Design review of an antibody Fv against a gammaproteobacterial pseudouridine synthase

The starting design is an antibody Fv, a paired heavy-chain and light-chain variable domain, set against a pseudouridine synthase from Gammaproteobacteria. The target sequence may cover just one domain of that protein. All structures and outcomes here are computed predictions, untested by experiment.

Target sequence: MSDVRYPALLRALQELKQQMQQQDLWSQVAPSEKALASTQPFCVDTLEFEQWLQFVMVPTFMRMMEQNLALPNQCDISPMAQHMWQQRYDTVQQQIKRIDTLISSGS

Starting design: VH: EVQLLESGGGLVQPGGSLRLSCAASGFAFSLYNMAWVRQAPGKGLEWVSLLQNIADATYYADSVKGRFTISRDNSKNTLFLQMNRLRVEDTAVYFCVRLNPFTGDPSELWGRGTLVTVSS VL: DIQMTQSPSTLSASVGDRVTMTCRASQTIYFFLAWYQQKPGKAPKLLIYQASKLESGIPSRFSGSGSGTEFTLTISSLQPDDVATYYCQQYYLLYTFGLGTKVEIK

Predicted starting complex, target first:
Amino acid sequence: MSDVRYPALLRALQELKQQMQQQDLWSQVAPSEKALASTQPFCVDTLEFEQWLQFVMVPTFMRMMEQNLALPNQCDISPMAQHMWQQRYDTVQQQIKRIDTLISSGS
Amino acid sequence: EVQLLESGGGLVQPGGSLRLSCAASGFAFSLYNMAWVRQAPGKGLEWVSLLQNIADATYYADSVKGRFTISRDNSKNTLFLQMNRLRVEDTAVYFCVRLNPFTGDPSELWGRGTLVTVSS
Amino acid sequence: DIQMTQSPSTLSASVGDRVTMTCRASQTIYFFLAWYQQKPGKAPKLLIYQASKLESGIPSRFSGSGSGTEFTLTISSLQPDDVATYYCQQYYLLYTFGLGTKVEIK
Repeated sequence: MSDVRYPALLRALQELKQQMQQQDLWSQVAPSEKALASTQPFCVDTLEFEQWLQFVMVPTFMRMMEQNLALPNQCDISPMAQHMWQQRYDTVQQQIKRIDTLISSGS
Repeated sequence: EVQLLESGGGLVQPGGSLRLSCAASGFAFSLYNMAWVRQAPGKGLEWVSLLQNIADATYYADSVKGRFTISRDNSKNTLFLQMNRLRVEDTAVYFCVRLNPFTGDPSELWGRGTLVTVSS
Repeated sequence: DIQMTQSPSTLSASVGDRVTMTCRASQTIYFFLAWYQQKPGKAPKLLIYQASKLESGIPSRFSGSGSGTEFTLTISSLQPDDVATYYCQQYYLLYTFGLGTKVEIK
């Protein structure tokens, strides 16, 4: 039926938003549609990494859950977070790792 | 079952047209980026086209730009490649490929391919 | 346009050998590189993505390393099932595949 990971994913996304808000990484202004249509991984040419999290990753997971669709079984966002932020925003990176682990543990 | 199945390949004269289809099943088709990759006989892999789920934005390799059109019908879970003004150099097996919906990382999901032969 | 240069074009080794092949990008692609295995008549099979991350279900004898412009695929102990052509692919700026390395058993 629905993916058993839905409740934990919803909570992890909510915690991610809260941590991003506390670190002033959650924006009030959405990027343009053109910026969201980047062909590069993580939209690295058009979006800051926090914008990719907020306007691409989170909405995509939310749409999957709203439509009761199977979640992917692969998620590896943490390497990009470490590349962009190194040791900054540790509490946000912890939530990203939580999401990676949750999604990649699916079966 | 999660799968991709291409169809529509065949023999065509230079200058002709073909439309390839890729039937998708078992996943949230409209939320994934999709691509076509081709392989000429005895040769390596060449990407052909990309369709992004966001705004159905389309991108093409220079070798096919202006001649090929990628599209999809989300109600039928089907990806298409319209190939016009075909050339002998377009002879290849064409693969339908699903991409990661977030990161742009490649995925394991490839179709089995469909052969297009362009010759007189 | 990012060019990918693979070497060697053909590699012959014995069962049990450690084999290594390389892929060089014409400009930095950071870690956005994938490795594929392809056997005749089959679709390519993803082995490695993000330069070093092993795809689920792929034997641990396969490993990838590198970043920037130079990348390596290693098979720690070559098996008969590993006879195939191996392609690298950058996915930093659209997509480009290398020309492949054909691996054979002596």

Residues are numbered sequentially along each chain, not by an antibody numbering scheme. CDR-H3 sits at the centre of the interface, where heavy-chain F102 lies against target W52, M57, T60, F61 and P72. CDR-H2 meets target L36 to T39, and CDR-H1 rests on target R63, M64 and L69. The light chain reaches the target's T39 to F42 loop through CDR-L1 and CDR-L3, while its Y49 and Q50 make hydrogen bonds in the loop carrying target Q74 and D76.

1. Following light-chain K53Q, in CDR-L2, the complex shows improved predicted binding. The lysine packs against target D76, and the glutamine keeps that contact while adding P79. Light-chain Q50 also reaches P79 and light-chain E55 gains a hydrogen bond to target Q74, though heavy-chain I54 loses target L36. A neutral amide may settle more easily beside the proline ring. This variant becomes the running best.

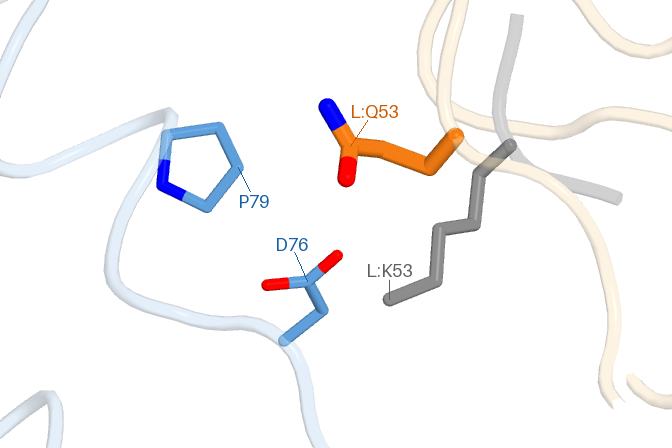
Light-chain K53Q with target D76 and P79, showing the old side chain in gray, the new one in orange and target residues in blue. In every panel, a dashed line is a polar contact in that particular model; the text goes by what most predictions agree on, which may be fewer bonds.

2. In the heavy-chain Y32W variant, the modelled hold on the target is far weaker. The CDR-H1 tyrosine only grazes target M64 and P72, and with tryptophan the binder has no reliable placement. The larger ring may not fit, but there are no dependable new contacts to confirm this. Y32 stays.

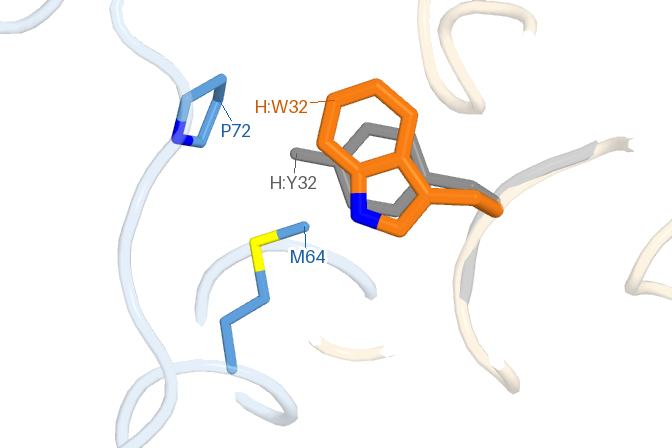
Heavy-chain Y32W with target M64 and P72.

3. Seemingly, the heavy-chain I54N variant's predicted affinity is far lower than that of the running best. The CDR-H2 isoleucine packs on target A37, and the asparagine variant cannot be positioned with confidence. A polar amide is plausibly a poor partner for this small nonpolar patch of helix. I54 is retained.

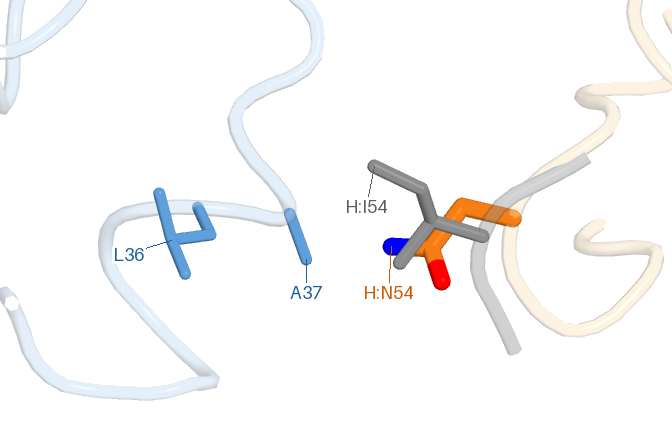
Heavy-chain I54N with target L36 and A37.

4. Light-chain Y92R, in CDR-L3, is predicted to enhance affinity. The tyrosine packs on target Q40 and V44, whereas the arginine only brushes T39, Q40 and P41. Neighbouring light-chain L93 gains packing on Q40, so removing the ring may let the loop sit better. The arginine's own contacts do not explain the gain. The mutation is carried forward.

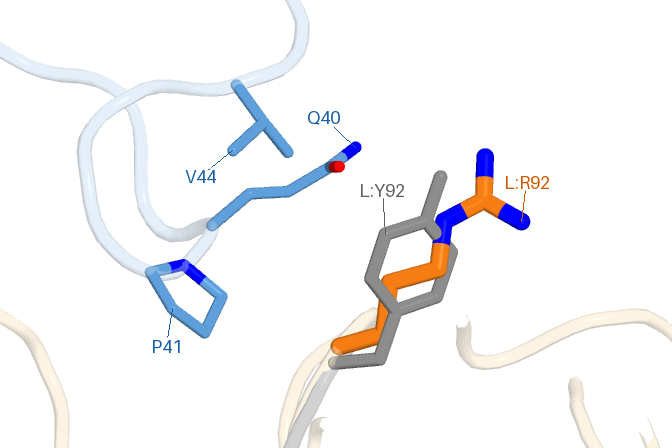
Light-chain Y92R with target Q40, P41 and V44.

5. Introducing light-chain L94T is expected to lower binding. The CDR-L3 leucine makes glancing contact with target T39, and the shorter, more polar threonine has no lasting contact at all. Even light nonpolar cover of T39 may therefore be useful. The running best keeps L94.

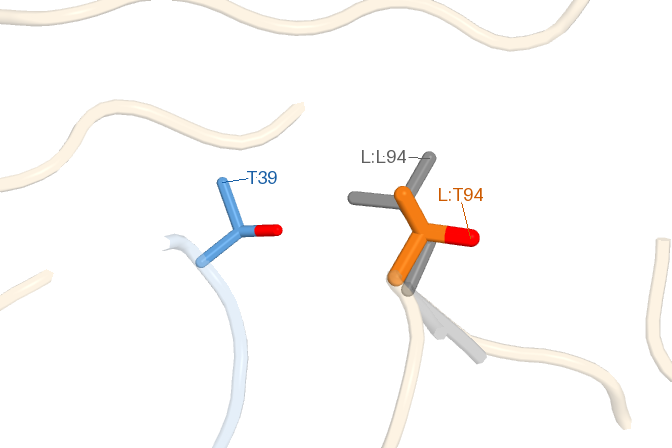
Light-chain L94T with target T39.

6. With heavy-chain S30D and light-chain Q53K together, predicted engagement of the target wanes. In CDR-H1, the serine has no steady partner and the aspartate only skims target R63 and Q67. The light-chain glutamine packs on target P79, while the lysine sits loosely by D76 and P79. Light-chain Q50 also loses P79, although heavy-chain L50 gains target T39. Looser packing on P79 would agree with variant 1, but the two mutations cannot be separated here. Neither is adopted.

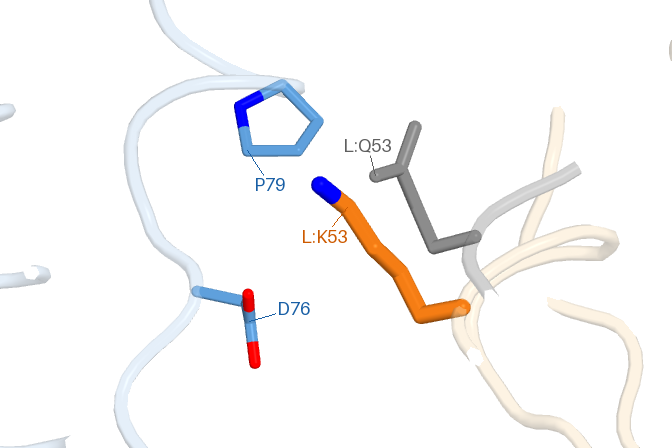
Light-chain Q53K with target D76 and P79.

7. Following heavy-chain Y59Q, in CDR-H2, the complex shows impaired binding in the prediction. Both side chains pack on target T39, but light-chain L93 loses its contact with target Q40. A rigid ring may support this corner of the interface better than a flexible amide does. Y59 remains.

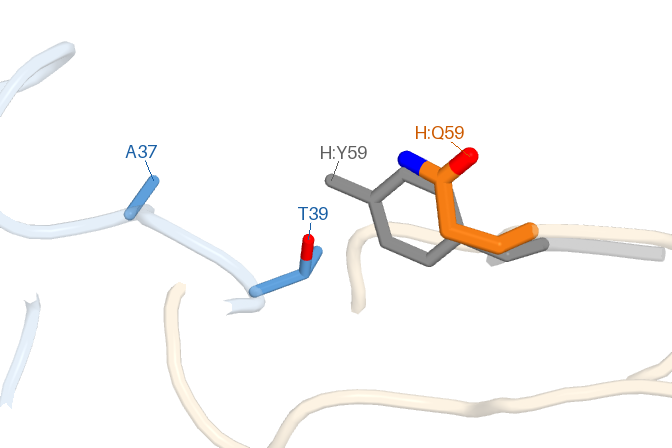
Heavy-chain Y59Q with target A37 and T39.

8. In the heavy-chain L31Y variant, the computed hold on the target is about the same. The CDR-H1 leucine packs on target M64 and L69. Tyrosine keeps both, extends to R63 and Q67, and hydrogen-bonds to Q67. These additions may count for little because they must compete with water at the rim of the site. The running best is unchanged.

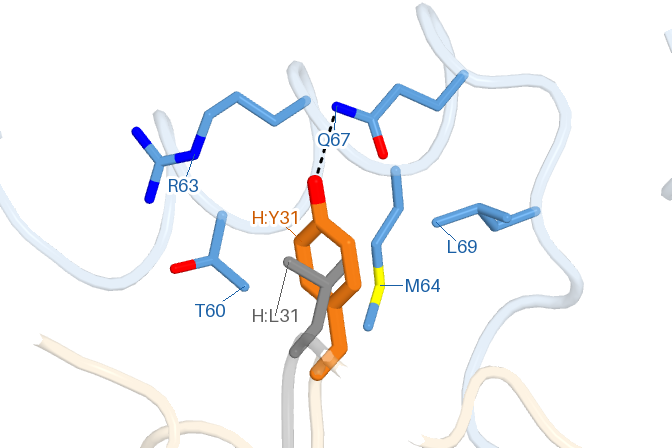
Heavy-chain L31Y with target T60, R63, M64, Q67 and L69.

9. Seemingly, the light-chain Y91T variant's predicted affinity is far higher than that of the running best. The CDR-L3 tyrosine packs on target P41, which the threonine scarcely reaches, and the wider changes are in the heavy chain. There, N100 gains a hydrogen bond to the backbone of target Q74, and F102 gains packing on target P72 and C75. Heavy-chain L31 and P101 lose target L69 and M64 respectively, and heavy-chain T103 loses its backbone hydrogen bond with target F42. The smaller side chain probably gives CDR-H3 room to settle against the target's P72 to C75 stretch. This is the new running best.

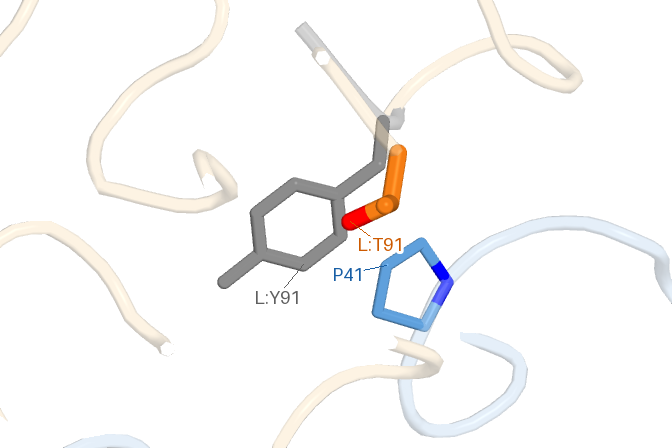
Light-chain Y91T with target P41.

10. Light-chain S56D combined with light-chain R92K is predicted to be roughly affinity-neutral. The CDR-L2 serine packs on target Q74, which the aspartate meets only lightly. At position 92, lysine is as loosely placed by target Q40 and P41 as arginine is. Both sites appear tolerant, though opposing effects could cancel. The pair is set aside.

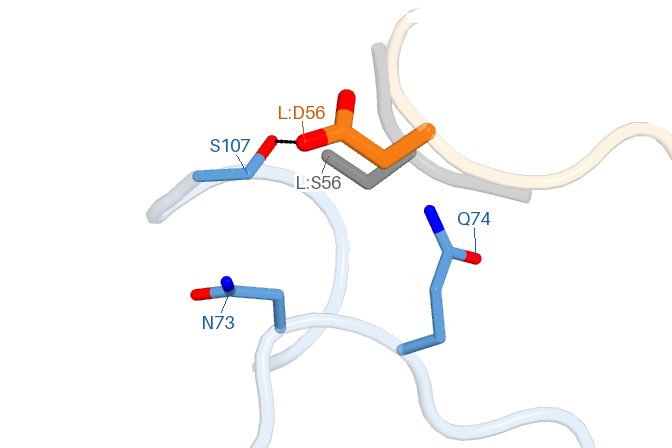
Light-chain S56D with target N73, Q74 and S107.

11. Introducing heavy-chain D105N with light-chain Q53K is expected to raise binding. The CDR-H3 aspartate packs on target P41, while the asparagine hydrogen-bonds to the backbone of target T39. An amide can donate a hydrogen bond to a backbone carbonyl, which a charged carboxylate cannot. The light-chain glutamine by now only grazes target D76, and the lysine grazes D76 and P79. The new hydrogen bond is a plausible cause, but D105N is not tested alone. Both mutations are carried forward, restoring the original lysine.

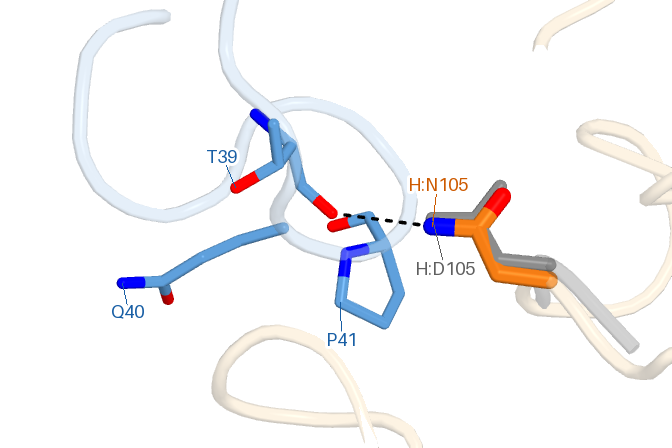
Heavy-chain D105N with target T39, Q40 and P41.

12. With heavy-chain G104A, in CDR-H3, modelled engagement of the target persists essentially unchanged. Glycine lies lightly against target P41 and F42, and alanine packs on both. Light-chain F32 also picks up target M80. There is apparently room for a methyl group but little to gain from it, and G104 stays.

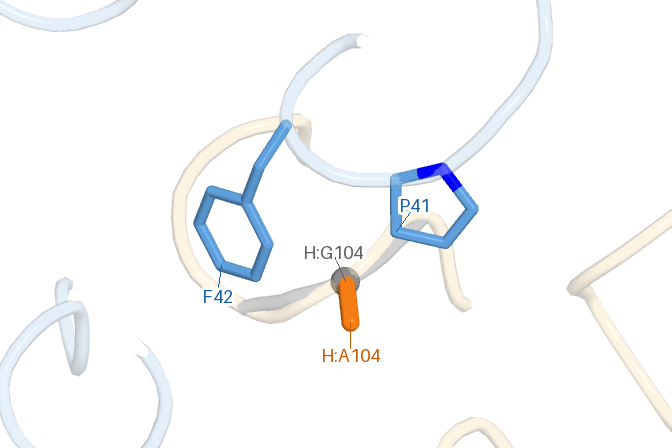
Heavy-chain G104A with target P41 and F42.

13. Following heavy-chain G26V, in CDR-H1, the complex shows about the same predicted binding. Glycine just brushes target A70, while valine packs on it and forms a backbone-to-backbone hydrogen bond with it. Heavy-chain A28 loses target L69, so one edge contact may simply be traded for another. The mutation is not kept.

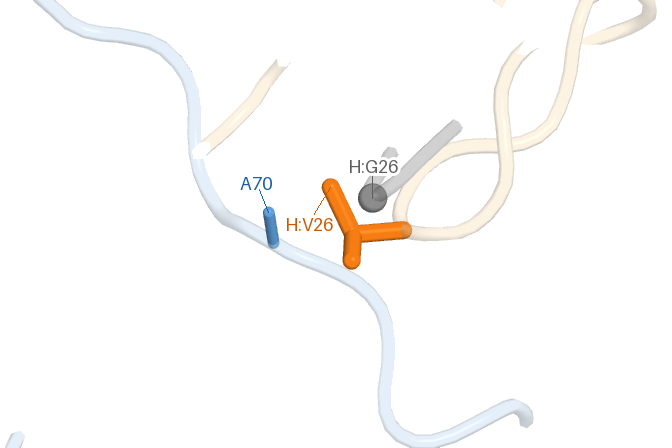
Heavy-chain G26V with target A70.

14. In the heavy-chain Q52Y variant, the predicted hold on the target is far weaker. The CDR-H2 glutamine hydrogen-bonds to the backbone of target A37 and S38 and packs on A37. Tyrosine instead packs on T39 and bonds to its backbone. Heavy-chain N105 loses its own bond to T39, heavy-chain L50 loses its packing there, and heavy-chain F102 loses target W52. The ring seems to displace its neighbours and disturb the centre of the interface. Q52 is retained.

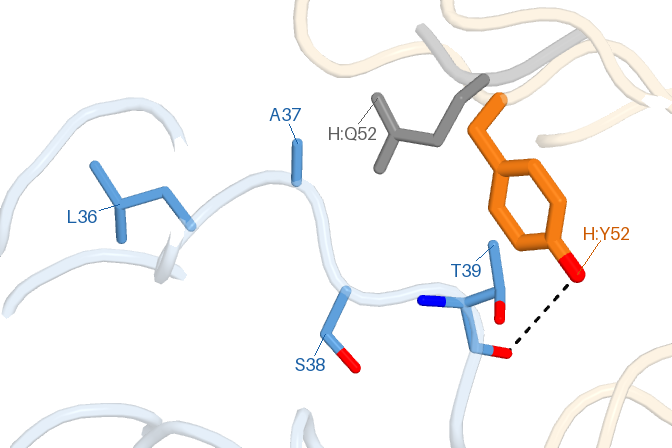
Heavy-chain Q52Y with target L36, A37, S38 and T39.

15. Seemingly, the light-chain F32V variant's computed affinity is lower than that of the running best. The CDR-L1 phenylalanine packs on target P41 and F42, but valine reaches only P41. Light-chain K53 gains a salt bridge with target D76, while light-chain Y49 loses its hydrogen bond to that residue. The salt bridge apparently does not make up for this loss and the missing aromatic packing. F32 stays.

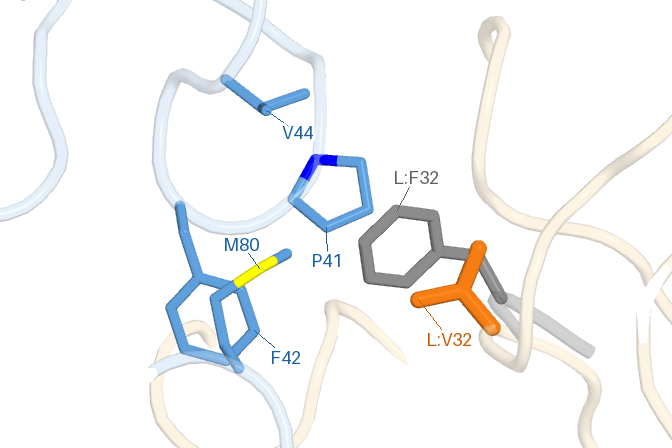
Light-chain F32V with target P41, F42, V44 and M80.

The best design overall is variant 11, which has a confidently modelled interface and is predicted to bind far better than the start. It differs from the start by heavy-chain D105N and light-chain Y91T and Y92R.

Final design: VH: EVQLLESGGGLVQPGGSLRLSCAASGFAFSLYNMAWVRQAPGKGLEWVSLLQNIADATYYADSVKGRFTISRDNSKNTLFLQMNRLRVEDTAVYFCVRLNPFTGNPSELWGRGTLVTVSS VL: DIQMTQSPSTLSASVGDRVTMTCRASQTIYFFLAWYQQKPGKAPKLLIYQASKLESGIPSRFSGSGSGTEFTLTISSLQPDDVATYYCQQTRLLYTFGLGTKVEIK

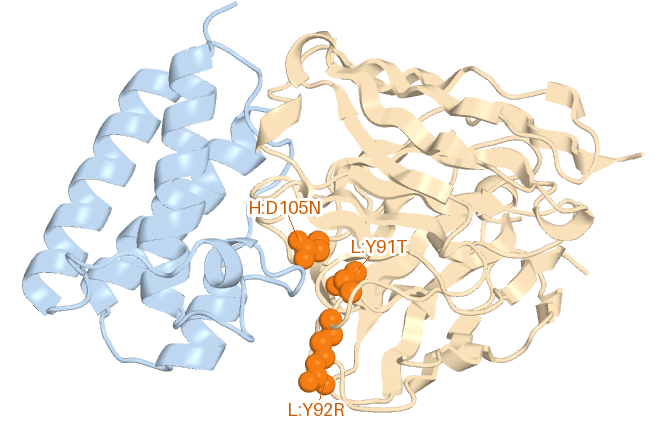
The whole final complex, with the target in pale blue, the binder in pale orange and the side chains that differ from the start as orange spheres.

The predictions favor a binder centred on an aromatic side chain like heavy-chain F102, which, though never mutated here, fills the patch formed by target W52, M57, T60, F61, P72 and C75. Around it, they favor amides that meet the target's backbone: heavy-chain Q52 at A37 and S38, heavy-chain N100 at Q74 and, less certainly, heavy-chain N105 at T39. Light-chain Y49 and Q50 supply further hydrogen bonds at target Q74 and D76.

The target's L36 to F42 stretch appears to want nonpolar or aromatic cover from heavy-chain I54 and Y59 and light-chain F32 and L94. Beside these, the predictions prefer a small residue at light-chain 91 and a flexible basic one over tyrosine at light-chain 92. The preference at light-chain 53 remains unsettled, and extra contacts from heavy-chain 26, 31 and 104 bring no clear benefit. The changes to avoid are added bulk at heavy-chain 32 and 52, and smaller or more polar replacements for the side chains covering target A37, T39 and F42.